User: The target is 2-amino-4-hydroxy-6-hydroxymethyldihydropteridine diphosphokinase from Synechococcales.

Target sequence: MDGPCRIDVGSSLADQPSSLAIALGANLGDPLATLIAVRPQLELLLRQFATSMACGGAAARWSPLFRTEPMGGPAGQPSYLNAVFLLEGCPPPLDVAIAAAAAQGLLTDLLALEQRFGRQRRERWGPRSLDLDLLWWGNLRLLTPELTLPHPRMLERSFVLVPLAALLCAGGQPPLRLSGREGWWE

Starting nanobody, numbered sequentially along the chain: QVQLQESGGGLVQAGGSLRLSCAASGSTANINNMGWYRQAPGKQRELVAAIGKGGNTNYANSVKGRFTISRDNAANTVYLQMNSLKPEDTAVYYCNVIVIVSPTVADVYWGQGTQVTVSS

Backbone model:
Amino acid sequence: MDGPCRIDVGSSLADQPSSLAIALGANLGDPLATLIAVRPQLELLLRQFATSMACGGAAARWSPLFRTEPMGGPAGQPSYLNAVFLLEGCPPPLDVAIAAAAAQGLLTDLLALEQRFGRQRRERWGPRSLDLDLLWWGNLRLLTPELTLPHPRMLERSFVLVPLAALLCAGGQPPLRLSGREGWWE
Amino acid sequence: QVQLQESGGGLVQAGGSLRLSCAASGSTANINNMGWYRQAPGKQRELVAAIGKGGNTNYANSVKGRFTISRDNAANTVYLQMNSLKPEDTAVYYCNVIVIVSPTVADVYWGQGTQVTVSS
């Protein structure tokens, strides 16, 4: 029996091939339909990003879909659905200013994608129907008002940690690349 | 190092119930998440349920409403109550533990597995 599977954002996930990770969440409307619909759009966005970073050979990987039950809330609250997306083989540029600008551009594109899925409110208040969080990009370290990389609380959040562990540490092969609703069904 | 021991598996008729237990021993001070995966013959290993130190839970869609995860932090033990069992739940069930080593490092440990067989 080998030792534990180690998730090390600070060094080993930044090794070659370098990786970029995004957390996904949805809990309002039809969150399953939302996540199924966003998946090809996120893949297209990240393919375009990878091409602009001269890493067109980068590979997309998806965690399984996970349901997070509300703690202590009223009966009938919708479950949150979560997953992690990983782009492998796309290291940040060596020039930190160029890398930071690219990461900020990606954040802007992720927010735009959220807007397409999340800004139509039927009620006065409520969470968005889609949350996309940039977690890390190789060994890039950023601290700006808009973006902190690596994400400072990703390993404190079960809805990130559990999908990430399933993707990287499930024993044997990680989940196969999915299309449509495979692995993401009710 | 952490060592995990599962128990509670076995043979049960469809519609029945089982309760799995997994006790963690060794360097258990920083256990954050505990949970259960399963692997049926010819399939990939899949998460069933996980529970954090504060009680937050995660479940696979396939077990929604039928399985309940809980933990005893003092005993470093995680439980899976499995109700309304179906033949498709037949699998080897693996205990899983995630240890937070630092703000940017986590280690994931696995048990040896316990067989659950649901007969029709």
């Amino acid at each position: 029996m080998d030792g534990p599977c180690r998730i090390d954002v600070g060094s080993s996930l930044a090794d070659q091939p370098s990786s970029l990770a995004i957390a996904l969440g949805a809990n309002l409307g039809d969150p399953l339909a939302t996540l199924i619909a966003v998946r090809p759009q996120l893949e297209l966005l990240l393919r375009q990003f990878a091409t602009s970073m001269a890493c067109g050979g980068a590979a997309a990987r998806w965690s399984p879909l996970f349901r997070t039950e509300p703690m202590g809330g009223p009966a009938g609250q919708p479950s949150y659905l979560n997953a992690v997306f990983l782009l492998e083989g796309c290291p940040p540029p060596l020039d930190v200013a160029i890398a930071a600008a690219a990461a900020q551009g990606l954040l802007t594109d992720l927010l735009a994608l959220e807007q397409r899925f999340g800004r139509q409110r039927r009620e006065r208040w409520g969470p968005r129907s889609l949350d996309l969080d940039l977690l890390w990009w190789g060994n890039l370290r950023l601290l700006t008002p808009e973006l902190t990389l690596p994400h400072p609380r990703m390993l404190e959040r079960s809805f990130v940690l559990v999908p990430l562990a399933a993707l990287l540490c499930a024993g044997g092969q990680p989940p196969l690349r999915l299309s449509g609703r495979e692995g993401w069904w009710e | 190092q952490v060592q995990l021991q599962e128990s509670g598996g076995g043979l049960v008729q469809a519609g029945g119930s089982l309760r799995l237990s997994c006790a963690a021993s060794g360097s258990t001070a920083n256990i954050n998440n505990m949970g259960w995966y399963r692997q049926a013959p010819g399939k990939q290993r899949e998460l069933v349920a996980a529970i954090g130190k504060g009680g937050n839970t995660n479940y696979a869609n396939s077990v929604k409403g039928r399985f309940t995860i809980s933990r005893d932090n003092a005993a470093n033990t995680v439980y899976l109550q499995m109700n309304s069992l179906k033949p498709e739940d037949t699998a080897v069930y693996y205990c899983n533990v995630i240890v937070i080593v630092s703000p940017t490092v986590a280690d994931v440990y696995w048990g040896q597995g316990t067989q659950v067989t649901v007969s029709s």

All structures and binding outcomes here come from computation, not experiment.

Is A50G with G54R and N56K bad news for binding?

Model: No, predicted binding holds steady, so the starting design remains the current lead. In CDR2, R54 rests against target M71, while K56 keeps that same partner and adds target T68. G50 loses alanine's contact with target V162, so gains and losses may cancel.

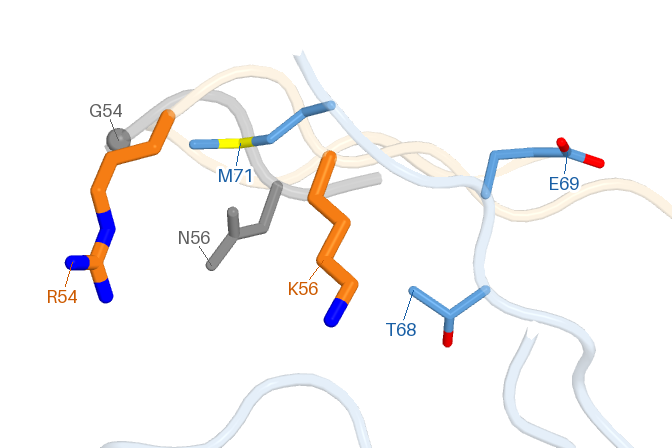
N56K and G54R near target T68, E69 and M71, with old side chains gray, new ones orange and target residues blue. Here and below, any dashes link polar atoms that lie close in one sampled model; the text goes by what most predictions agree on, which may be fewer bonds.

User: True or false: N32D strengthens binding.

Model: False; predicted binding is essentially unchanged, and the mutation is dropped. Either CDR1 side chain only grazes target L161, which offers no partner for a charge.

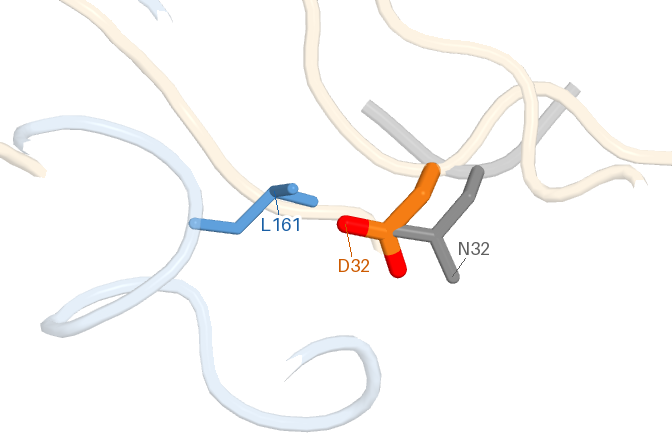
N32D beside target L161.

User: Do T57Y, N58H and V105D make a better or a worse binder?

Model: A worse one, by prediction, so none is kept. Y57 gains a backbone hydrogen bond to target E69, and H58 adds a hydrogen bond to target S158. However, D105 in CDR3 puts a negative charge beside target D8, where valine was neutral. That repulsion may outweigh the gains.

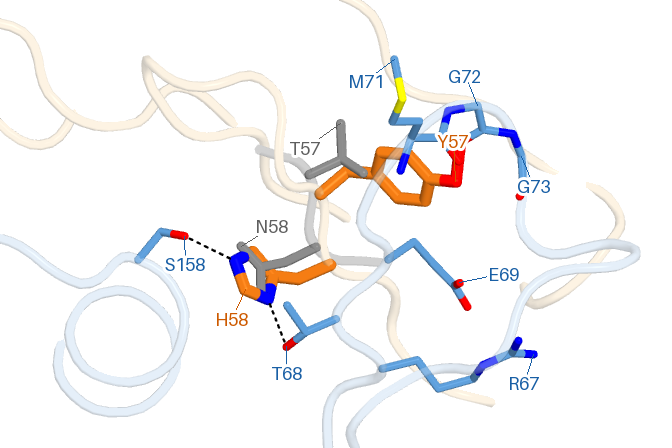
N58H and T57Y near target T68, E69, M71 and S158.

User: Classify N33A with V105W and V108W as affinity-enhancing, affinity-reducing or neutral.

Model: Strongly affinity-reducing in the prediction, and discarded. In the current lead, N33 hydrogen-bonds to target S158, V105 lies against target R6 and D8, and V108 meets target C169. The variant cannot be placed reliably, so crowding by the tryptophans is only a guess.

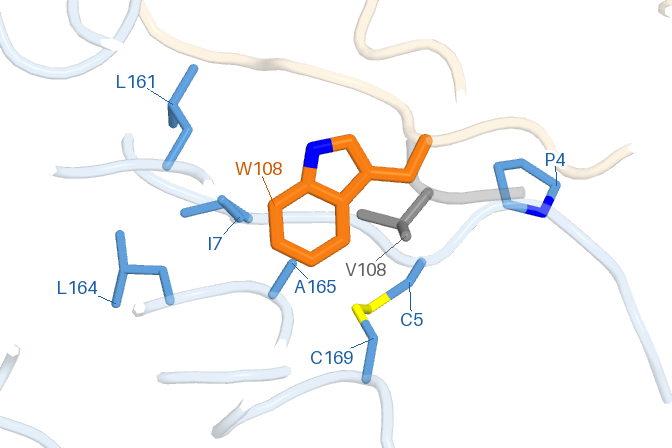
V108W among target C5, A165 and C169.

User: Is I100Y with S102H and V108G bad news?

Model: Yes, predicted binding suffers badly, and the current lead stays. No dependable binding arrangement emerges. Glycine removes the side chain that meets target C169 and may loosen CDR3, while tyrosine may fit target L155 less well than I100 does.

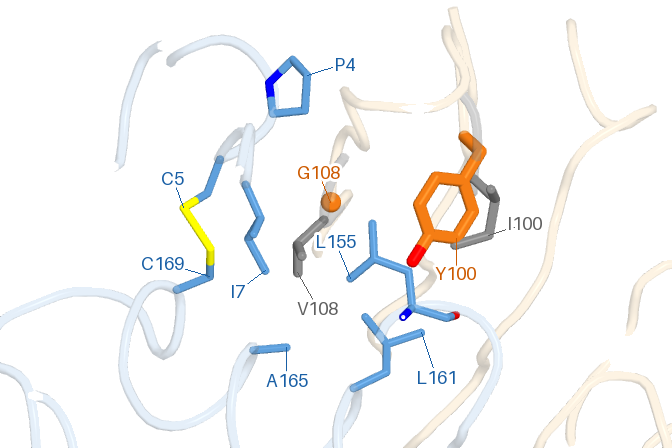
V108G and I100Y laid onto the earlier design's pose, near target C5, L155 and C169.

User: True or false: G55S, I98L and Y109M together strengthen binding.

Model: False; computed binding weakens, so they are left behind. L98 still meets target L161, and M109 still meets target P4. S55 loses a faint contact with target M71, and binder N61 loses its hydrogen bond to target R67. That bond also disappears with the neutral N32D, so the contacts do not clearly explain the decline.

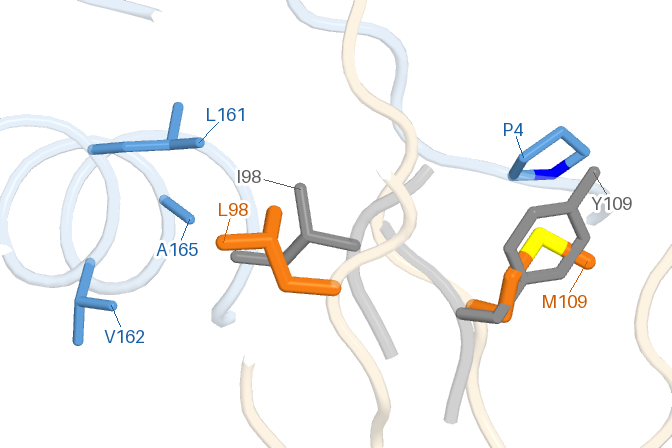
I98L and Y109M near target P4, L161, V162 and A165.

User: Does T57V make a better or a worse binder?

Model: A better one, as modelled, and it becomes the current lead. Threonine brushes target R67, T68 and E69, whereas valine brushes only E69. Replacing a hydroxyl with a methyl may help CDR2 settle, but no new contact accounts for the gain.

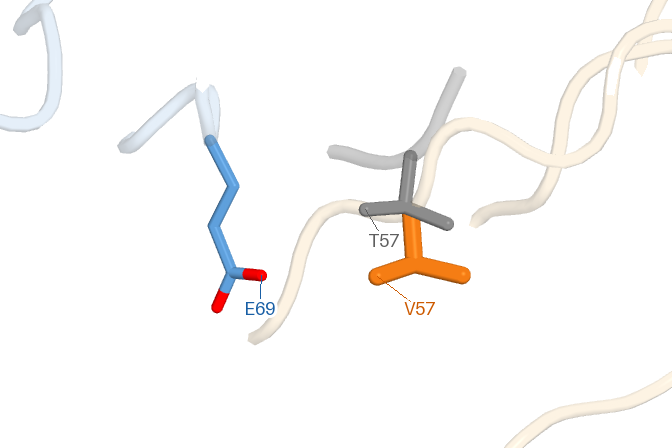
T57V beside target E69.

User: How would you classify G52A with V101L and D107E: enhancing, reducing or neutral?

Model: Predicted affinity is reduced, so the T57V design stands. E107 preserves the salt bridge to target R6 but loses aspartate's contact with target P4. A52 and L101 remain marginal contacts, and binder N33 loses its bond to target S158. Keeping the charge evidently does not protect this combination.

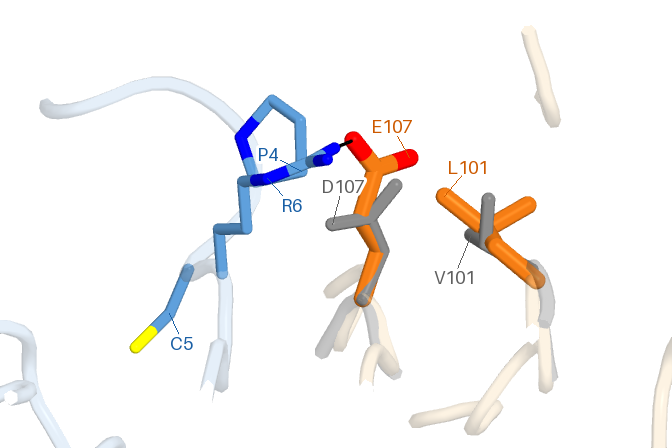
D107E and V101L near target P4, C5 and R6.

User: Do N32D, S102G and D107N spell bad news?

Model: Yes, expected binding falls sharply, with no trustworthy complex, and they are rejected. Uncharged N107 cannot form aspartate's salt bridge to target R6. Since N32D alone is neutral in the starting design, suspicion falls on that lost charge or on extra CDR3 flexibility from G102.

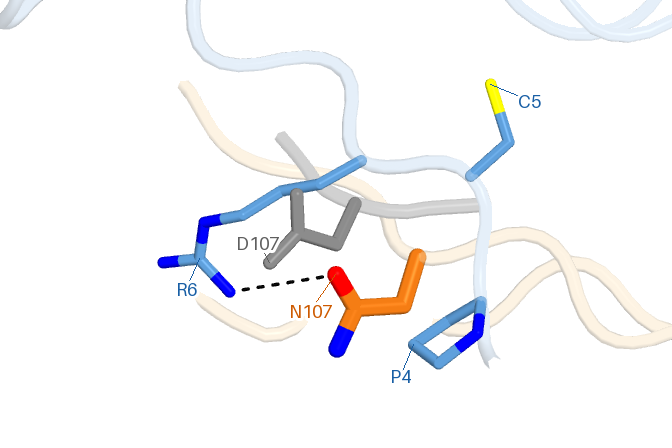
D107N near target P4, C5 and R6.

User: True or false: V108Y strengthens binding.

Model: False; predicted binding is far weaker, so valine stays. V108 pairs its backbone with target C5 and nestles against A165 and C169 on a target helix. Tyrosine alone is enough to leave the binder without a reliable placement, suggesting too little room for a ring.

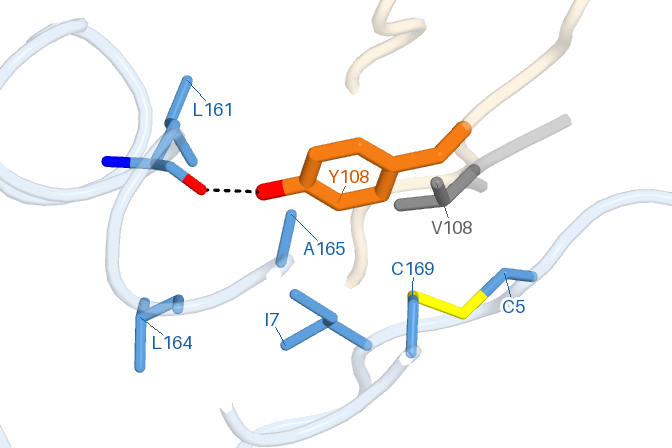
V108Y among target C5, A165 and C169.

User: Is the binder better or worse with N33H, N56S and N58H?

Model: Neither; it is predicted to stay comparable, and the current lead holds. H33 trades a hydrogen bond to target S158 for packing against it and target V162. S56 and H58 both bond to that serine, perhaps compensating.

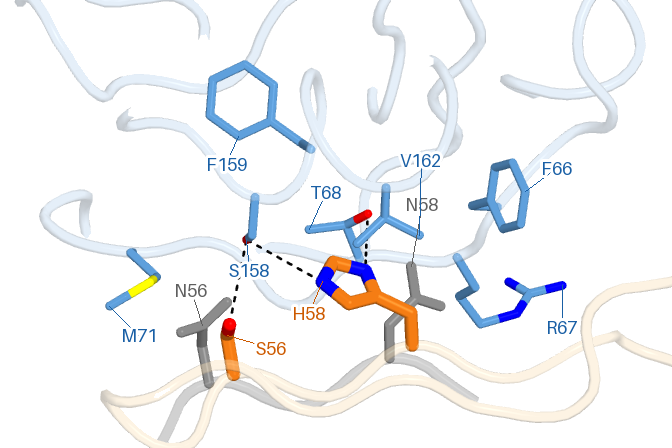
N58H and N56S near target T68, M71, S158 and V162.

User: Classify N32Q with Y59F and A106F: enhancing, reducing or neutral?

Model: Affinity-enhancing by prediction, and all three join the current lead. F106 keeps alanine's backbone bond to target I7 and adds packing against target I7, L155, L161 and L164, a hydrophobic patch suited to a ring. The longer Q32 hydrogen-bonds to the backbone of target E156, and F59 pairs backbones with target R67. Filling the patch plausibly helps, though no mutation is isolated.

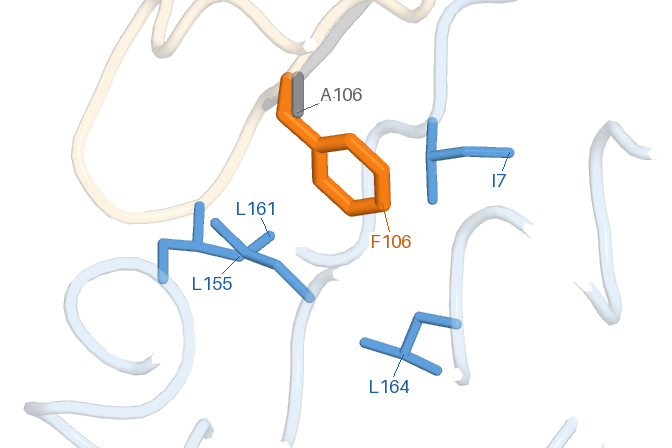
A106F among target I7, L155, L161 and L164.

User: Are Q32E, N33I and V57T together bad news?

Model: No, the prediction is neutral, and they are not adopted. Hydrogen bonds to target E156, S158 and E69 disappear, while I33 settles against target S158, L161 and V162. Added nonpolar contact may offset the lost bonds.

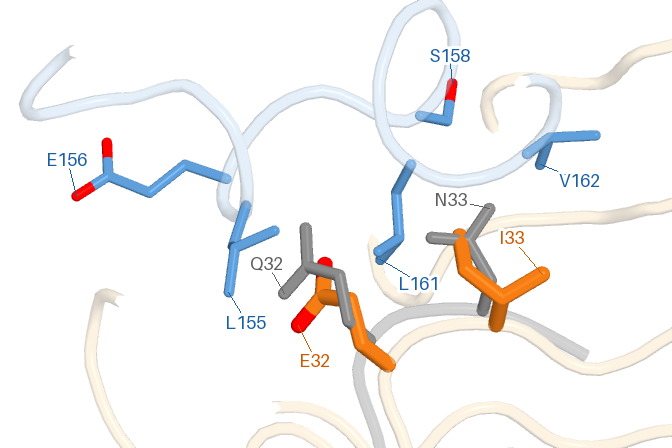
N33I and Q32E near target E156, S158, L161 and V162.

User: True or false: N56S with V57K and N58H strengthens binding.

Model: True, modelled binding improves, making this the current lead. S56 turns glancing contacts into a hydrogen bond with target S158 and packing on target M71. K57 keeps the backbone bond to target E69 and now lies against that residue, where positive charge may help. H58 retains target T68 and V162 as partners and adds target S158 and F159. S56 and H58 are neutral alongside N33H earlier, so the gain may depend on K57 or the surrounding sequence.

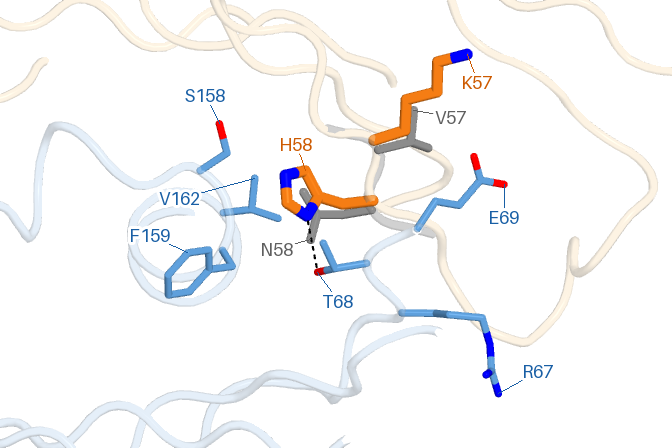
N58H and V57K near target T68, E69, S158 and F159.

User: Do G52R, I98T and F106S give a better or a worse binder?

Model: A much worse one, by prediction, so none is carried forward. S106 gains a bond to the backbone of target L155 but loses packing on target I7, L164 and A165. T98 also loses target A165. The binder shifts, and its Q32 and N33 lose their hydrogen bonds. Reduced hydrophobic contact and a bulky arginine replacing glycine could both contribute.

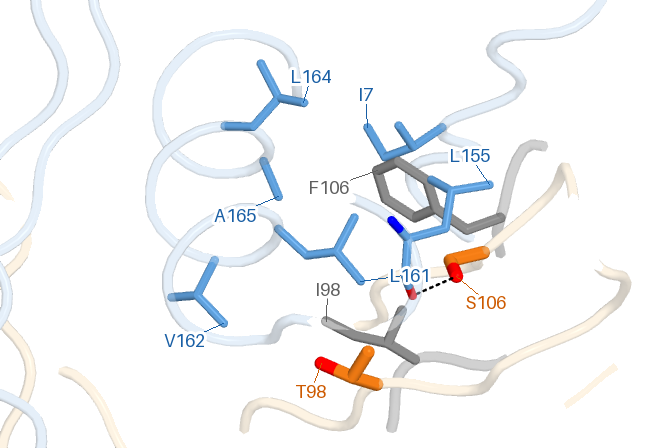
F106S and I98T among target I7, L155, L161, L164 and A165.

User: Which design is best overall?

Model: The one carrying N32Q, N56S, T57K, N58H, Y59F and A106F relative to the start. It is predicted to bind far better, with a confidently modelled interface.

Its sequence: QVQLQESGGGLVQAGGSLRLSCAASGSTANIQNMGWYRQAPGKQRELVAAIGKGGSKHFANSVKGRFTISRDNAANTVYLQMNSLKPEDTAVYYCNVIVIVSPTVFDVYWGQGTQVTVSS

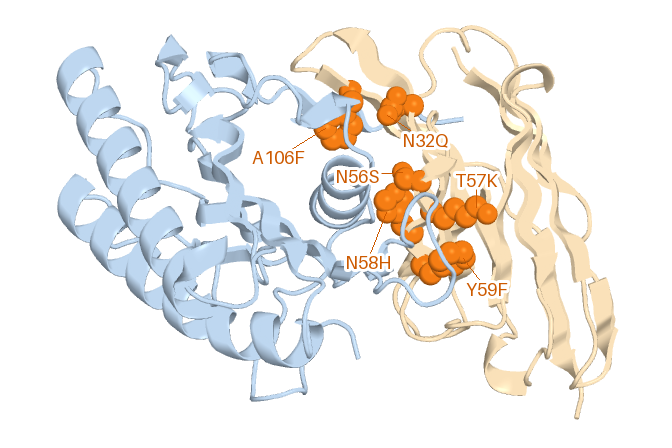
The final complex, with the target pale blue, the binder pale orange and side chains that differ from the start as orange spheres.

User: What does this target want from a binder?

Model: The predictions favor a CDR3 whose positions 104, 106 and 108 pair backbones with target V9, I7 and C5. Along it, they favor a large hydrophobic residue at 106, aspartate at 107 for target R6, and compact valine at 108. Binder I98 and I100 add nonpolar contact around target L161.

In CDR2, the favored combination is a small hydrogen-bonding serine at 56, lysine at 57, histidine at 58 and phenylalanine at 59, engaging target R67 to E69, M71 and S158. CDR1 positions 32 and 33 appear more tolerant.

The clearest thing to avoid is tyrosine at binder position 108. Combined mutations also caution against tryptophan or glycine there, an acid at 105, loss of charge at 107, and small polar residues at 98 and 106.